# A nanobody against a PadR family regulator, swap by swap

Our target is a PadR family transcriptional regulator from a Candidatus Bathyarchaeota archaeon. The site we are looking at spans a loop running into a helix, a pair of strands with the turn between them, and the start of another helix.

Here is the target sequence: MKPELKPTVQERSLKAFLDLAILCALTDHPMTGYEINRLFLKKHRIFIGPSTIYSKLTSMERKGWIECIRNKAGRVYGLTEKGRKIAAKMADITREIQGFIRIMLKCRD

And here is our starting binder, a nanobody: DVQLVESGGGLVQAGGSLGLSCAASGTFITNADMGWYRQAPGKQREMVATSLYDGTLNYADSAKGRFTISRDNAKNTVYLQMNSLKPEDTAVYYCNYGFEFRGRIYPNYWGQGTQVTVSS

Folding the sequences together gives this model.
């Protein structure tokens, strides 16, 4: 993979799987959207806009994957039991994603 | 990753005072439940004082009136001021970071501890 394509692929991948990445982050401890964004910046050098993070958190809350456990200085999200079960299957989910991406991006010679 | 680093322990004479600090990194303590615990040789780790996210403070009976827990969210640090120290306060003191919601206890983090020794 050429160096100039690598940052674009990482950023697009993080955005495409943002809900799964957020689930993984929350297995460590509950976080605000701000803390999640700082984690992505520190670990991956990728900035996700605040509105994108909060929109995804709202969607995940509606699906019952996460819940707001504190709201004193911003909304703190933690995994629900459903969210923990999805996170526990992340290795299988990753294999399915990798398999589909290989098929989807297979070009003719 | 959450890290907690305690400091301020040492040797002090009975009746003296000592201030402990716990600096947190990798998170913000503002919305967390923070606490000080201690473990004396041959004993179980016990709560000394807690500062809950909503401002609620709790103290063990042995600490009431002598110890004060406080926090500085801007410095991401929690403190334990210990006055009128007794030999019975000799222990390793640990900082704790955690969350509890509707009976669920999320993963807790502990510092490495700081030794407090009170001589007679």
């Amino acid at each position: 993979m050429k160096p100039e394509l690598k940052p674009t692929v990482q950023e697009r991948s993080l955005k495409a799987f943002l809900d799964l990445a957020i689930l993984c982050a929350l297995t460590d401890h509950p976080m605000t959207g701000y803390e999640i964004n700082r984690l992505f910046l520190k670990k991956h050098r990728i900035f996700i806009g605040p509105s994108t993070i909060y929109s995804k958190l709202t969607s995940m809350e509606r699906k019952g994957w996460i819940e707001c456990i504190r709201n004193k200085a911003g909304r703190v999200y933690g995994l629900t039991e459903k969210g923990r079960k999805i996170a526990a299957k992340m290795a299988d989910i990753t294999r399915e994603i990798q398999g589909f991406i290989r098929i989807m991006l297979k070009c003719r010679d | 990753d959450v890290q907690l680093v305690e400091s301020g322990g040492g040797l002090v004479q009975a009746g003296g005072s000592l201030g402990l600090s716990c600096a947190a990194s990798g998170t913000f303590i503002t919305n967390a439940d923070m606490g000080w615990y201690r473990q004396a040789p041959g004993k179980q780790r016990e709560m000394v004082a807690t500062s809950l996210y909503d401002g609620t403070l709790n103290y063990a009976d042995s600490a009431k009136g002598r110890f004060t827990i406080s926090r500085d969210n801007a410095k991401n640090t929690v403190y334990l001021q210990m006055n009128s120290l007794k030999p019975e306060d000799t222990a390793v003191y640990y900082c704790n970071y955690g969350f509890e919601f509707r009976g669920r206890i999320y993963p807790n983090y502990w510092g490495q501890g700081t030794q407090v020794t009170v001589s007679s």

We number residues sequentially along each chain, without an antibody numbering scheme. Every structure and every effect on binding comes from a prediction model, and none from a laboratory test.

At the start, the binder's first hypervariable loop, CDR1, reaches from the target's helix at Glu35 across to its Arg70, which forms a salt bridge with binder Asp33. CDR2 sits by target Lys72, and CDR3 lies over target Pro30 and Ile69. Each design is made from the best design so far and compared with it.

## Tyrosine 109 to histidine

We begin with tyrosine 109 to histidine, and the result is predicted to be a tighter binder. In CDR3, the tyrosine hydrogen-bonds to the backbone of target Asp28, and the histidine does the same. A smaller polar ring can evidently do the job, though the contacts don't explain the gain. We carry His109 forward.

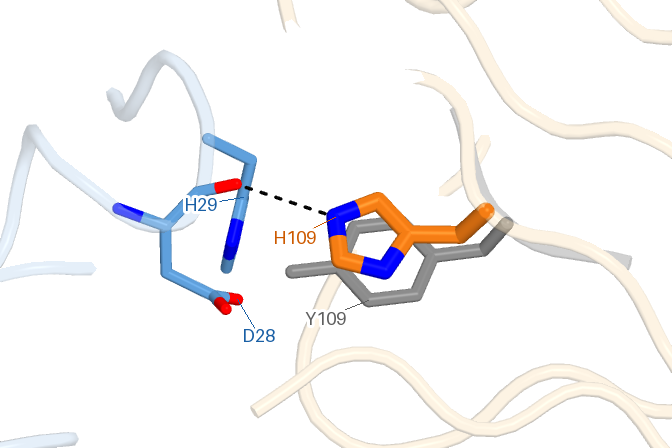
Tyrosine 109 to histidine beside target Asp28 and His29, with the old side chain gray, the new one orange and the target's residues blue. Dashes in these pictures mark polar contacts in a single prediction; the discussion ignores those that don't recur across predictions.

## Phenylalanine 28 to tyrosine

With phenylalanine 28 to tyrosine, predicted affinity is about maintained. This CDR1 ring rests against the target's helix at Tyr34, Glu35 and Arg38. Tyrosine keeps the first two, along with a backbone hydrogen bond to Glu35, but leaves Arg38. The added hydroxyl seems to buy nothing, so phenylalanine stays.

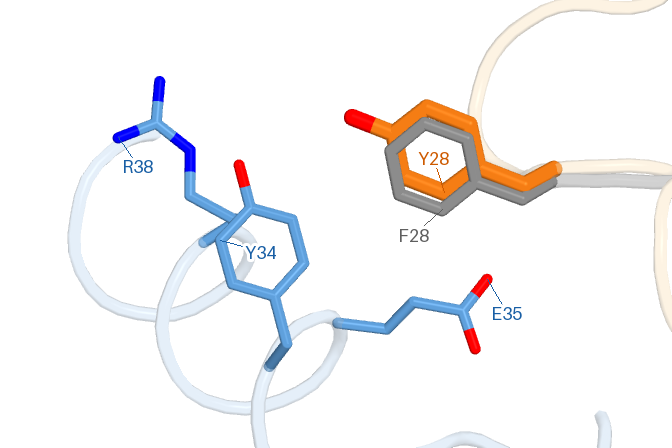
Phenylalanine 28 to tyrosine, with target Tyr34, Glu35 and Arg38.

## Asparagine 31 to alanine, aspartate 33 to glycine

The predicted effect of asparagine 31 to alanine with aspartate 33 to glycine is weaker binding. In CDR1, Asn31 hydrogen-bonds to target Arg70 and the backbone of Ala73, while Asp33 pairs with Arg70's positive charge. Alanine only grazes the target, glycine makes no lasting contact, and the binder shifts. Stripping these polar anchors plausibly costs us, but we can't divide the blame.

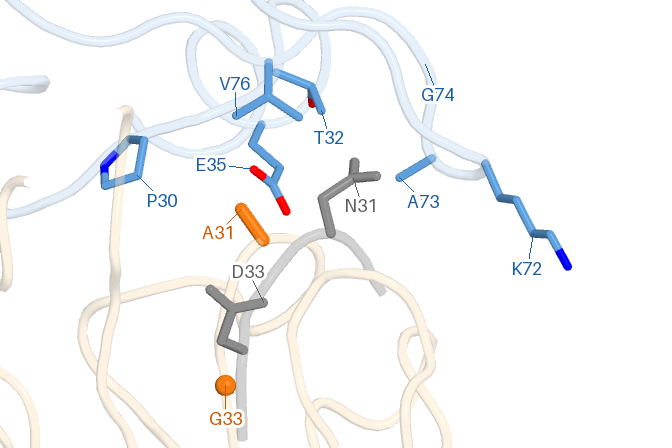
Asparagine 31 to alanine and aspartate 33 to glycine, near target Pro30, Glu35, Ala73 and Val76.

## Phenylalanine 28 to tyrosine, phenylalanine 99 to tyrosine

When we combine phenylalanine 28 to tyrosine with phenylalanine 99 to tyrosine, predicted binding suffers. In CDR3, Tyr99 keeps the old ring's contacts with target Pro30, Ile69 and Arg70 and adds Val76. But the binder moves, and its Tyr28 comes away from the helix. Since Tyr28 alone was tolerated, suspicion falls on position 99 or the pairing.

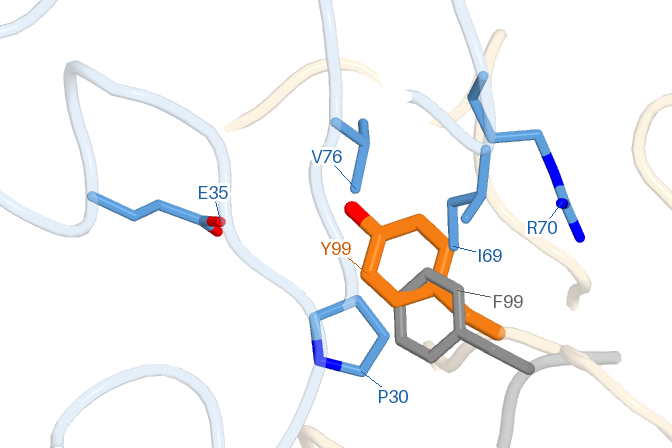
Phenylalanine 99 to tyrosine, among target Pro30, Ile69, Arg70 and Val76.

## Tyrosine 53 to tryptophan, tyrosine 106 to asparagine

Next come tyrosine 53 to tryptophan and tyrosine 106 to asparagine, giving what is modelled as a looser binder. In CDR2, Trp53 still lies on target Arg70 and trades a backbone hydrogen bond to Lys72 for packing. In CDR3, Tyr106 covers target Pro30, Ile69 and Gly78 and hydrogen-bonds to the backbone of Leu79, whereas the short asparagine reaches only Pro30. That lost coverage is a plausible cause, though the swaps come together.

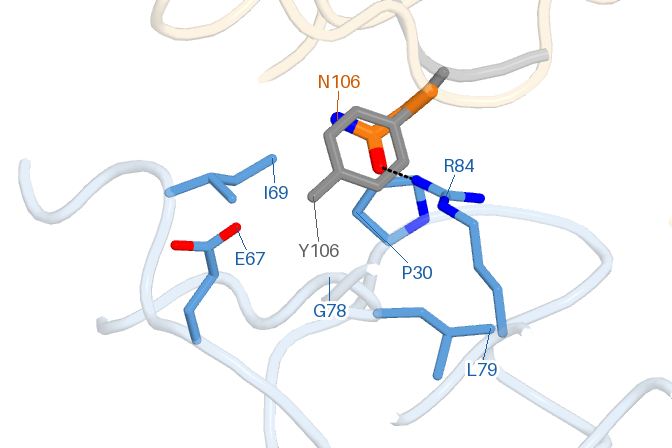
Tyrosine 106 to asparagine, with target Pro30, Ile69, Gly78 and Leu79.

## Tyrosine 53 to tryptophan, phenylalanine 99 to isoleucine

With tyrosine 53 to tryptophan and phenylalanine 99 to isoleucine, computed affinity drops sharply. The original rings flank target Arg70, but now the binder can't be placed reliably, so we have no new contacts to read. A branched isoleucine may be a poor substitute for a flat ring over target Pro30 and Ile69, though neither swap is isolated here.

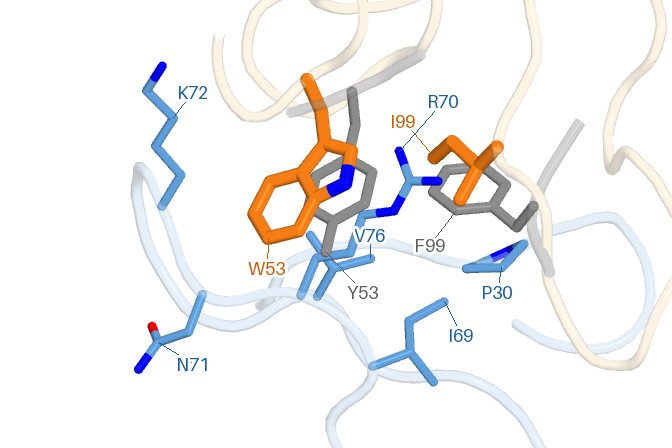
Phenylalanine 99 to isoleucine and tyrosine 53 to tryptophan, around target Pro30, Ile69, Arg70 and Lys72.

## Phenylalanine 99 to tyrosine

The expected effect of phenylalanine 99 to tyrosine on its own is much weaker binding. The phenylalanine sits on target Pro30, Ile69 and Arg70, while the tyrosine version finds no dependable position on the target. In this version of the binder even a hydroxyl is disruptive, and the contacts can't tell us why.

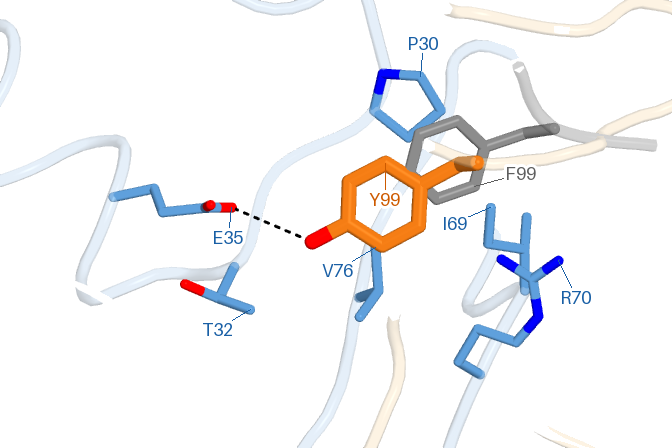
Phenylalanine 99 to tyrosine, near target Pro30, Ile69, Arg70 and Val76.

## Proline 107 to alanine

As for proline 107 to alanine, predicted binding improves. This CDR3 proline only brushes target Thr27 and Asp28, while alanine settles against target His29. Binder Phe99 gains target Val76, and binder Tyr106 gains a hydrogen bond to target Glu67, although CDR1 gives up hydrogen bonds to target Glu35 and Ala73. Proline restricts the backbone, so removing it may let CDR3 seat better. We keep Ala107.

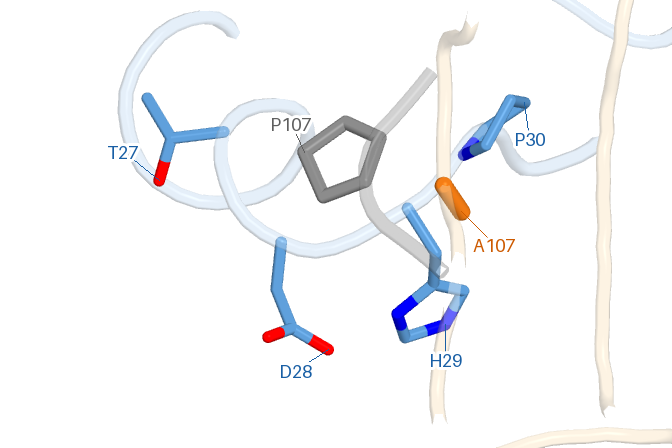
Proline 107 to alanine, beside target Thr27, Asp28 and His29.

## Phenylalanine 28 to tyrosine, tyrosine 106 to arginine

Now we take phenylalanine 28 to tyrosine with tyrosine 106 to arginine, and get a far looser binder in the prediction. Tyr28 stays on target Glu35 and adds a hydrogen bond to Arg38. Arg106 forms a salt bridge with target Glu67, but abandons Pro30 and Gly78 and comes close to the positive Arg84. Lost packing and repulsion may outweigh the new bonds, though we can't separate the swaps yet.

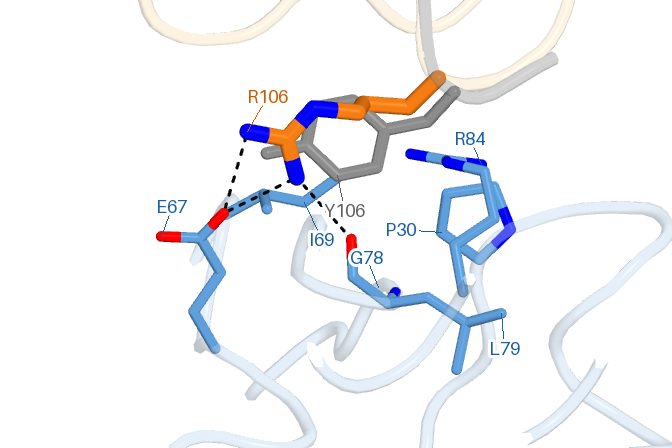
Tyrosine 106 to arginine, with target Pro30, Glu67, Ile69, Gly78 and Arg84.

## Alanine 107 to leucine

With alanine 107 to leucine, expected affinity falls steeply. The alanine's methyl group rests on target His29, and with leucine there is no trustworthy placement of the binder. A reasonable inference is that this spot has room for only a small side chain.

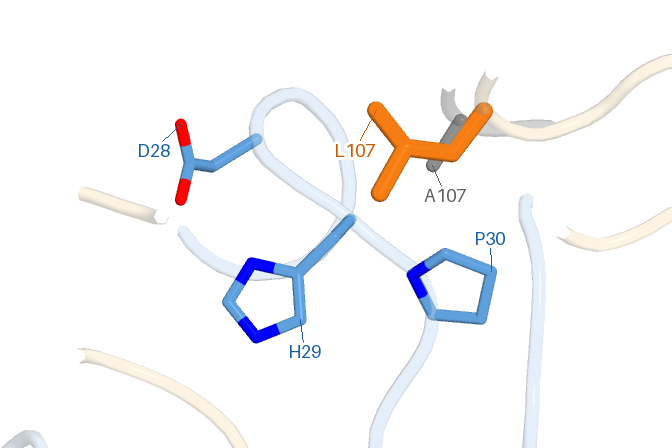
Alanine 107 to leucine, beside target Asp28, His29 and Pro30.

## Phenylalanine 28 to leucine, phenylalanine 99 to tyrosine

The predicted effect of phenylalanine 28 to leucine with phenylalanine 99 to tyrosine is stronger binding. By now Phe28 touches only target Glu35. Leucine recovers Tyr34, Arg38 and the backbone hydrogen bond to Glu35, perhaps because it fits the helix more easily than a rigid ring. Binder Gly26 also gains a backbone hydrogen bond to target His29. Tyr99 matches the phenylalanine's contacts with target Pro30, Ile69, Arg70 and Val76.

Remember that Tyr99 fared badly before. It now has Leu28 and Ala107 for company, so its effect appears to depend on context. We can't credit either swap alone, and both go forward.

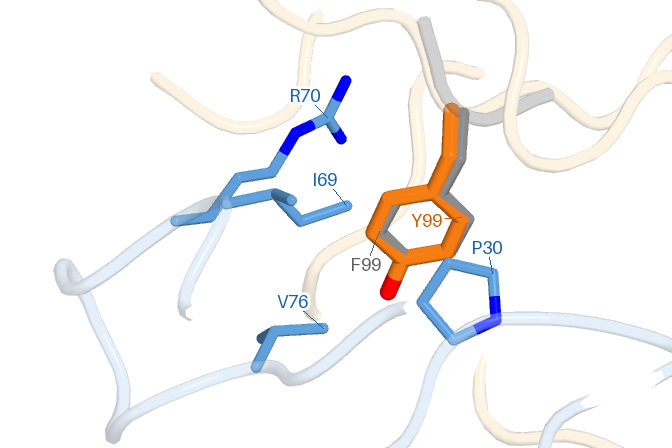
Phenylalanine 99 to tyrosine, over target Pro30, Ile69, Arg70 and Val76.

## Tyrosine 53 to leucine

Turning to tyrosine 53 to leucine, predicted binding suffers badly. The tyrosine lies against target Arg70 and Lys72, and the leucine version has no reliable bound arrangement. Aromatic faces pair well with long, positively charged side chains, which may be what leucine fails to supply.

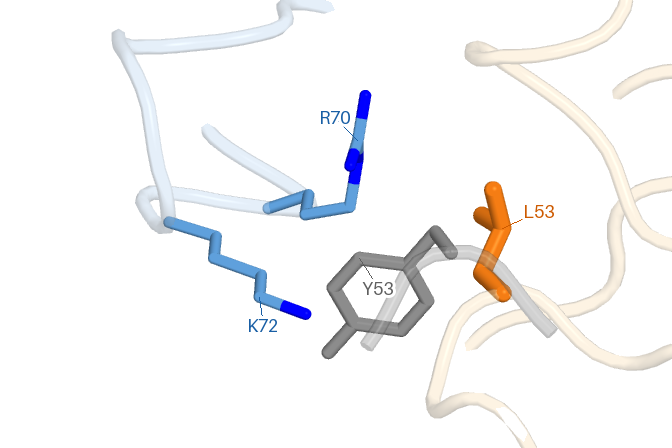
Tyrosine 53 to leucine, with target Arg70 and Lys72.

## Tyrosine 53 to tryptophan

Here we evaluate tyrosine 53 to tryptophan alone, and the binder is predicted to be about as tight as the best design so far. Tryptophan covers the same target Arg70 and Lys72, which fits a need for an aromatic ring. It also suggests that the partner swaps drove the earlier losses with Trp53, although the background has changed. Tyrosine stays.

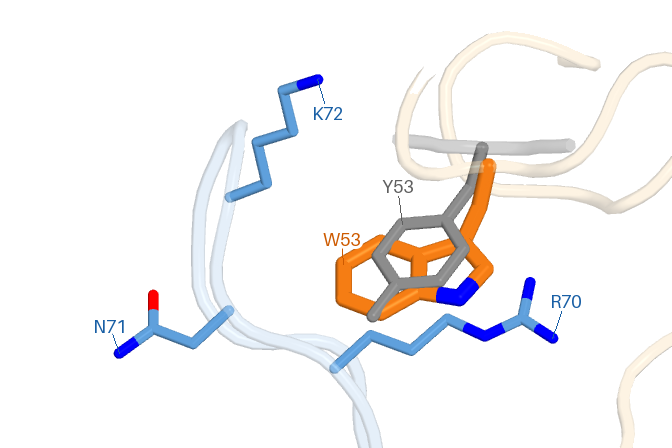
Tyrosine 53 to tryptophan, with target Arg70, Asn71 and Lys72.

## Asparagine 31 to leucine

With asparagine 31 to leucine, modelled affinity decreases. Leucine keeps both the backbone hydrogen bond to target Arg70 and the contact with Val76. The losses are elsewhere: binder Leu28 leaves target Arg38, and binder Tyr53 leaves target Lys72. A bulkier, nonpolar residue may unsettle the neighbouring loops.

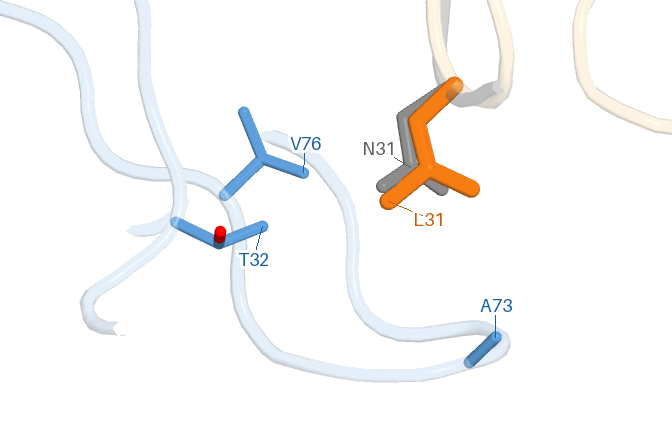
Asparagine 31 to leucine, near target Thr32, Ala73 and Val76.

## Phenylalanine 101 to methionine

The computed effect of phenylalanine 101 to methionine is weaker binding. This CDR3 ring lies on target Ile69, and methionine keeps that contact while adding Arg70. So the contacts don't account for the loss. Perhaps a flexible chain pays more to hold still than a ring does.

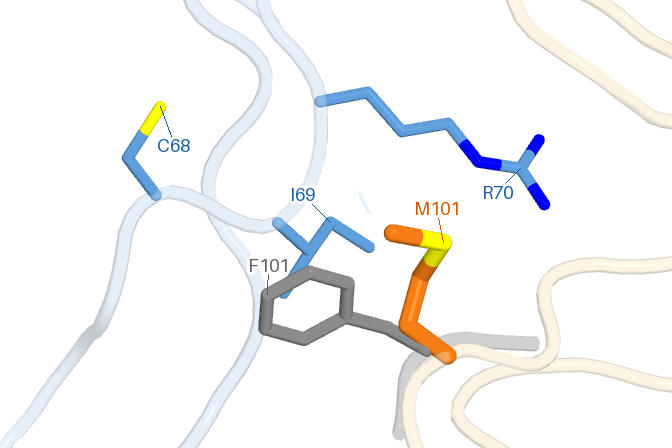
Phenylalanine 101 to methionine, along target Cys68, Ile69 and Arg70.

## Asparagine 31 to arginine

On asparagine 31 to arginine, predicted binding suffers. Arginine keeps the asparagine's contacts, reaches target Thr32 and hydrogen-bonds to the backbone of target Ala73. Yet, just as with leucine, binder Leu28 and Tyr53 lose target Arg38 and Lys72. Such different side chains causing the same losses suggests that size matters here.

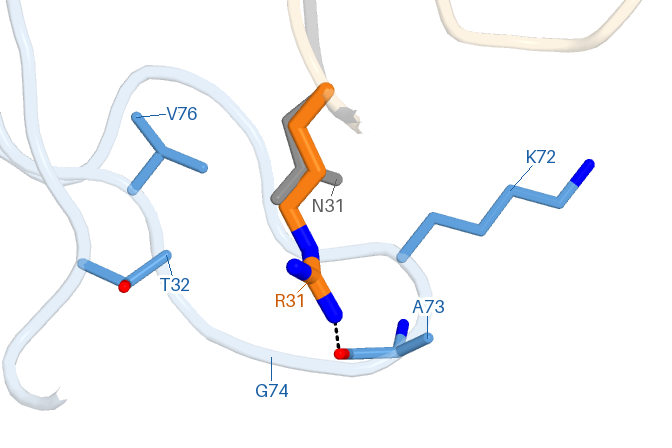
Asparagine 31 to arginine, with target Thr32, Lys72, Ala73 and Val76.

## Tyrosine 106 to arginine

This time tyrosine 106 to arginine stands alone, and it yields a far looser predicted binder. Again arginine pairs with target Glu67, leaves Pro30 and Gly78, and approaches Arg84. Meanwhile binder Arg104 loses its own salt bridge to Glu67. This swap is enough for a large loss, and since asparagine also shed packing here, the ring's broad coverage is probably what counts.

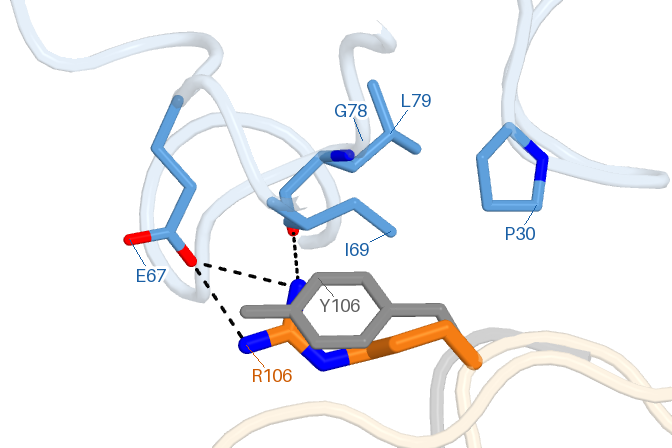
Tyrosine 106 to arginine, with target Pro30, Glu67, Ile69, Gly78 and Leu79.

## Alanine 32 to valine

With alanine 32 to valine, computed affinity decreases greatly. Either residue only skims target Arg70, but with valine the whole binder shifts. Its Asn31 gains bonds to the backbone of target Ala73 and Gly74, while its Asp1 and Val2 lose hold of target Asp28. The branched side chain may reshape CDR1, so even a residue with little contact can matter.

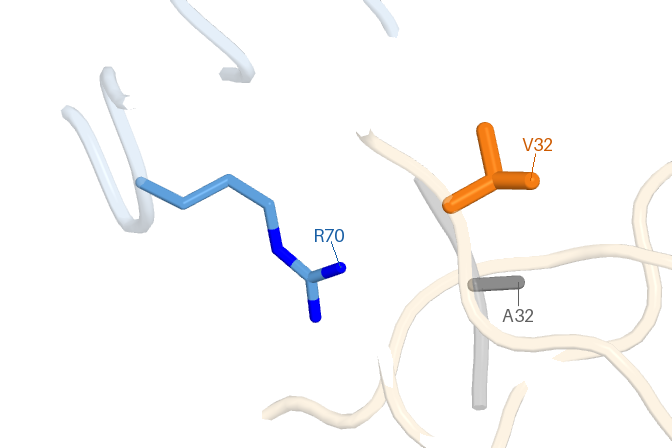
Alanine 32 to valine, beside target Arg70.

## What this target wants

The best design overall carries tyrosine 109 to histidine, proline 107 to alanine, phenylalanine 28 to leucine and phenylalanine 99 to tyrosine. It is predicted to bind far better than the start, with moderate confidence in the modelled interface.

Here is its sequence: DVQLVESGGGLVQAGGSLGLSCAASGTLITNADMGWYRQAPGKQREMVATSLYDGTLNYADSAKGRFTISRDNAKNTVYLQMNSLKPEDTAVYYCNYGYEFRGRIYANHWGQGTQVTVSS

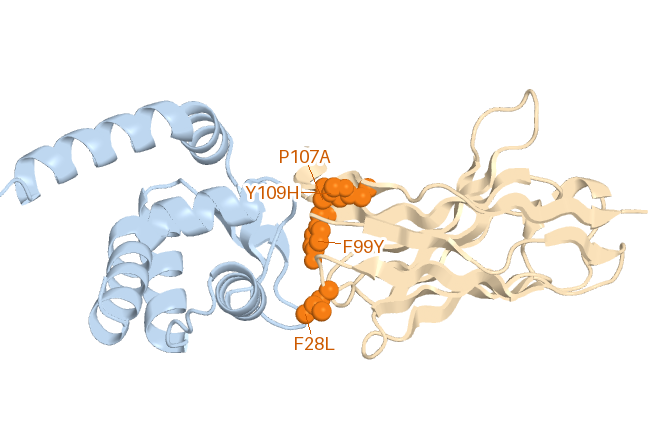
The final complex, with the target pale blue, the binder pale orange and the side chains that differ from the start as orange spheres.

The predictions favor aromatic rings at binder positions 99, 101 and 106, covering the target's surface around Pro30 and Ile69, and tyrosine or tryptophan at 53 against target Arg70 and Lys72. They favor leucine at 28 on the target's helix, tested only together with Tyr99, and that tyrosine succeeds only alongside Leu28 and Ala107. Near target Asp28 and His29, they favor a small alanine at 107 and histidine at 109.

The modelled interface also keeps binder Asn31 hydrogen-bonded to target Arg70, and salt bridges from binder Asp33 to target Arg70 and from binder Arg104 to target Glu67, though neither bridging residue is swapped alone. The predictions argue against extra bulk at binder positions 31, 32 and 107, and against giving up the rings at 53, 101 and 106, even for a new contact or salt bridge.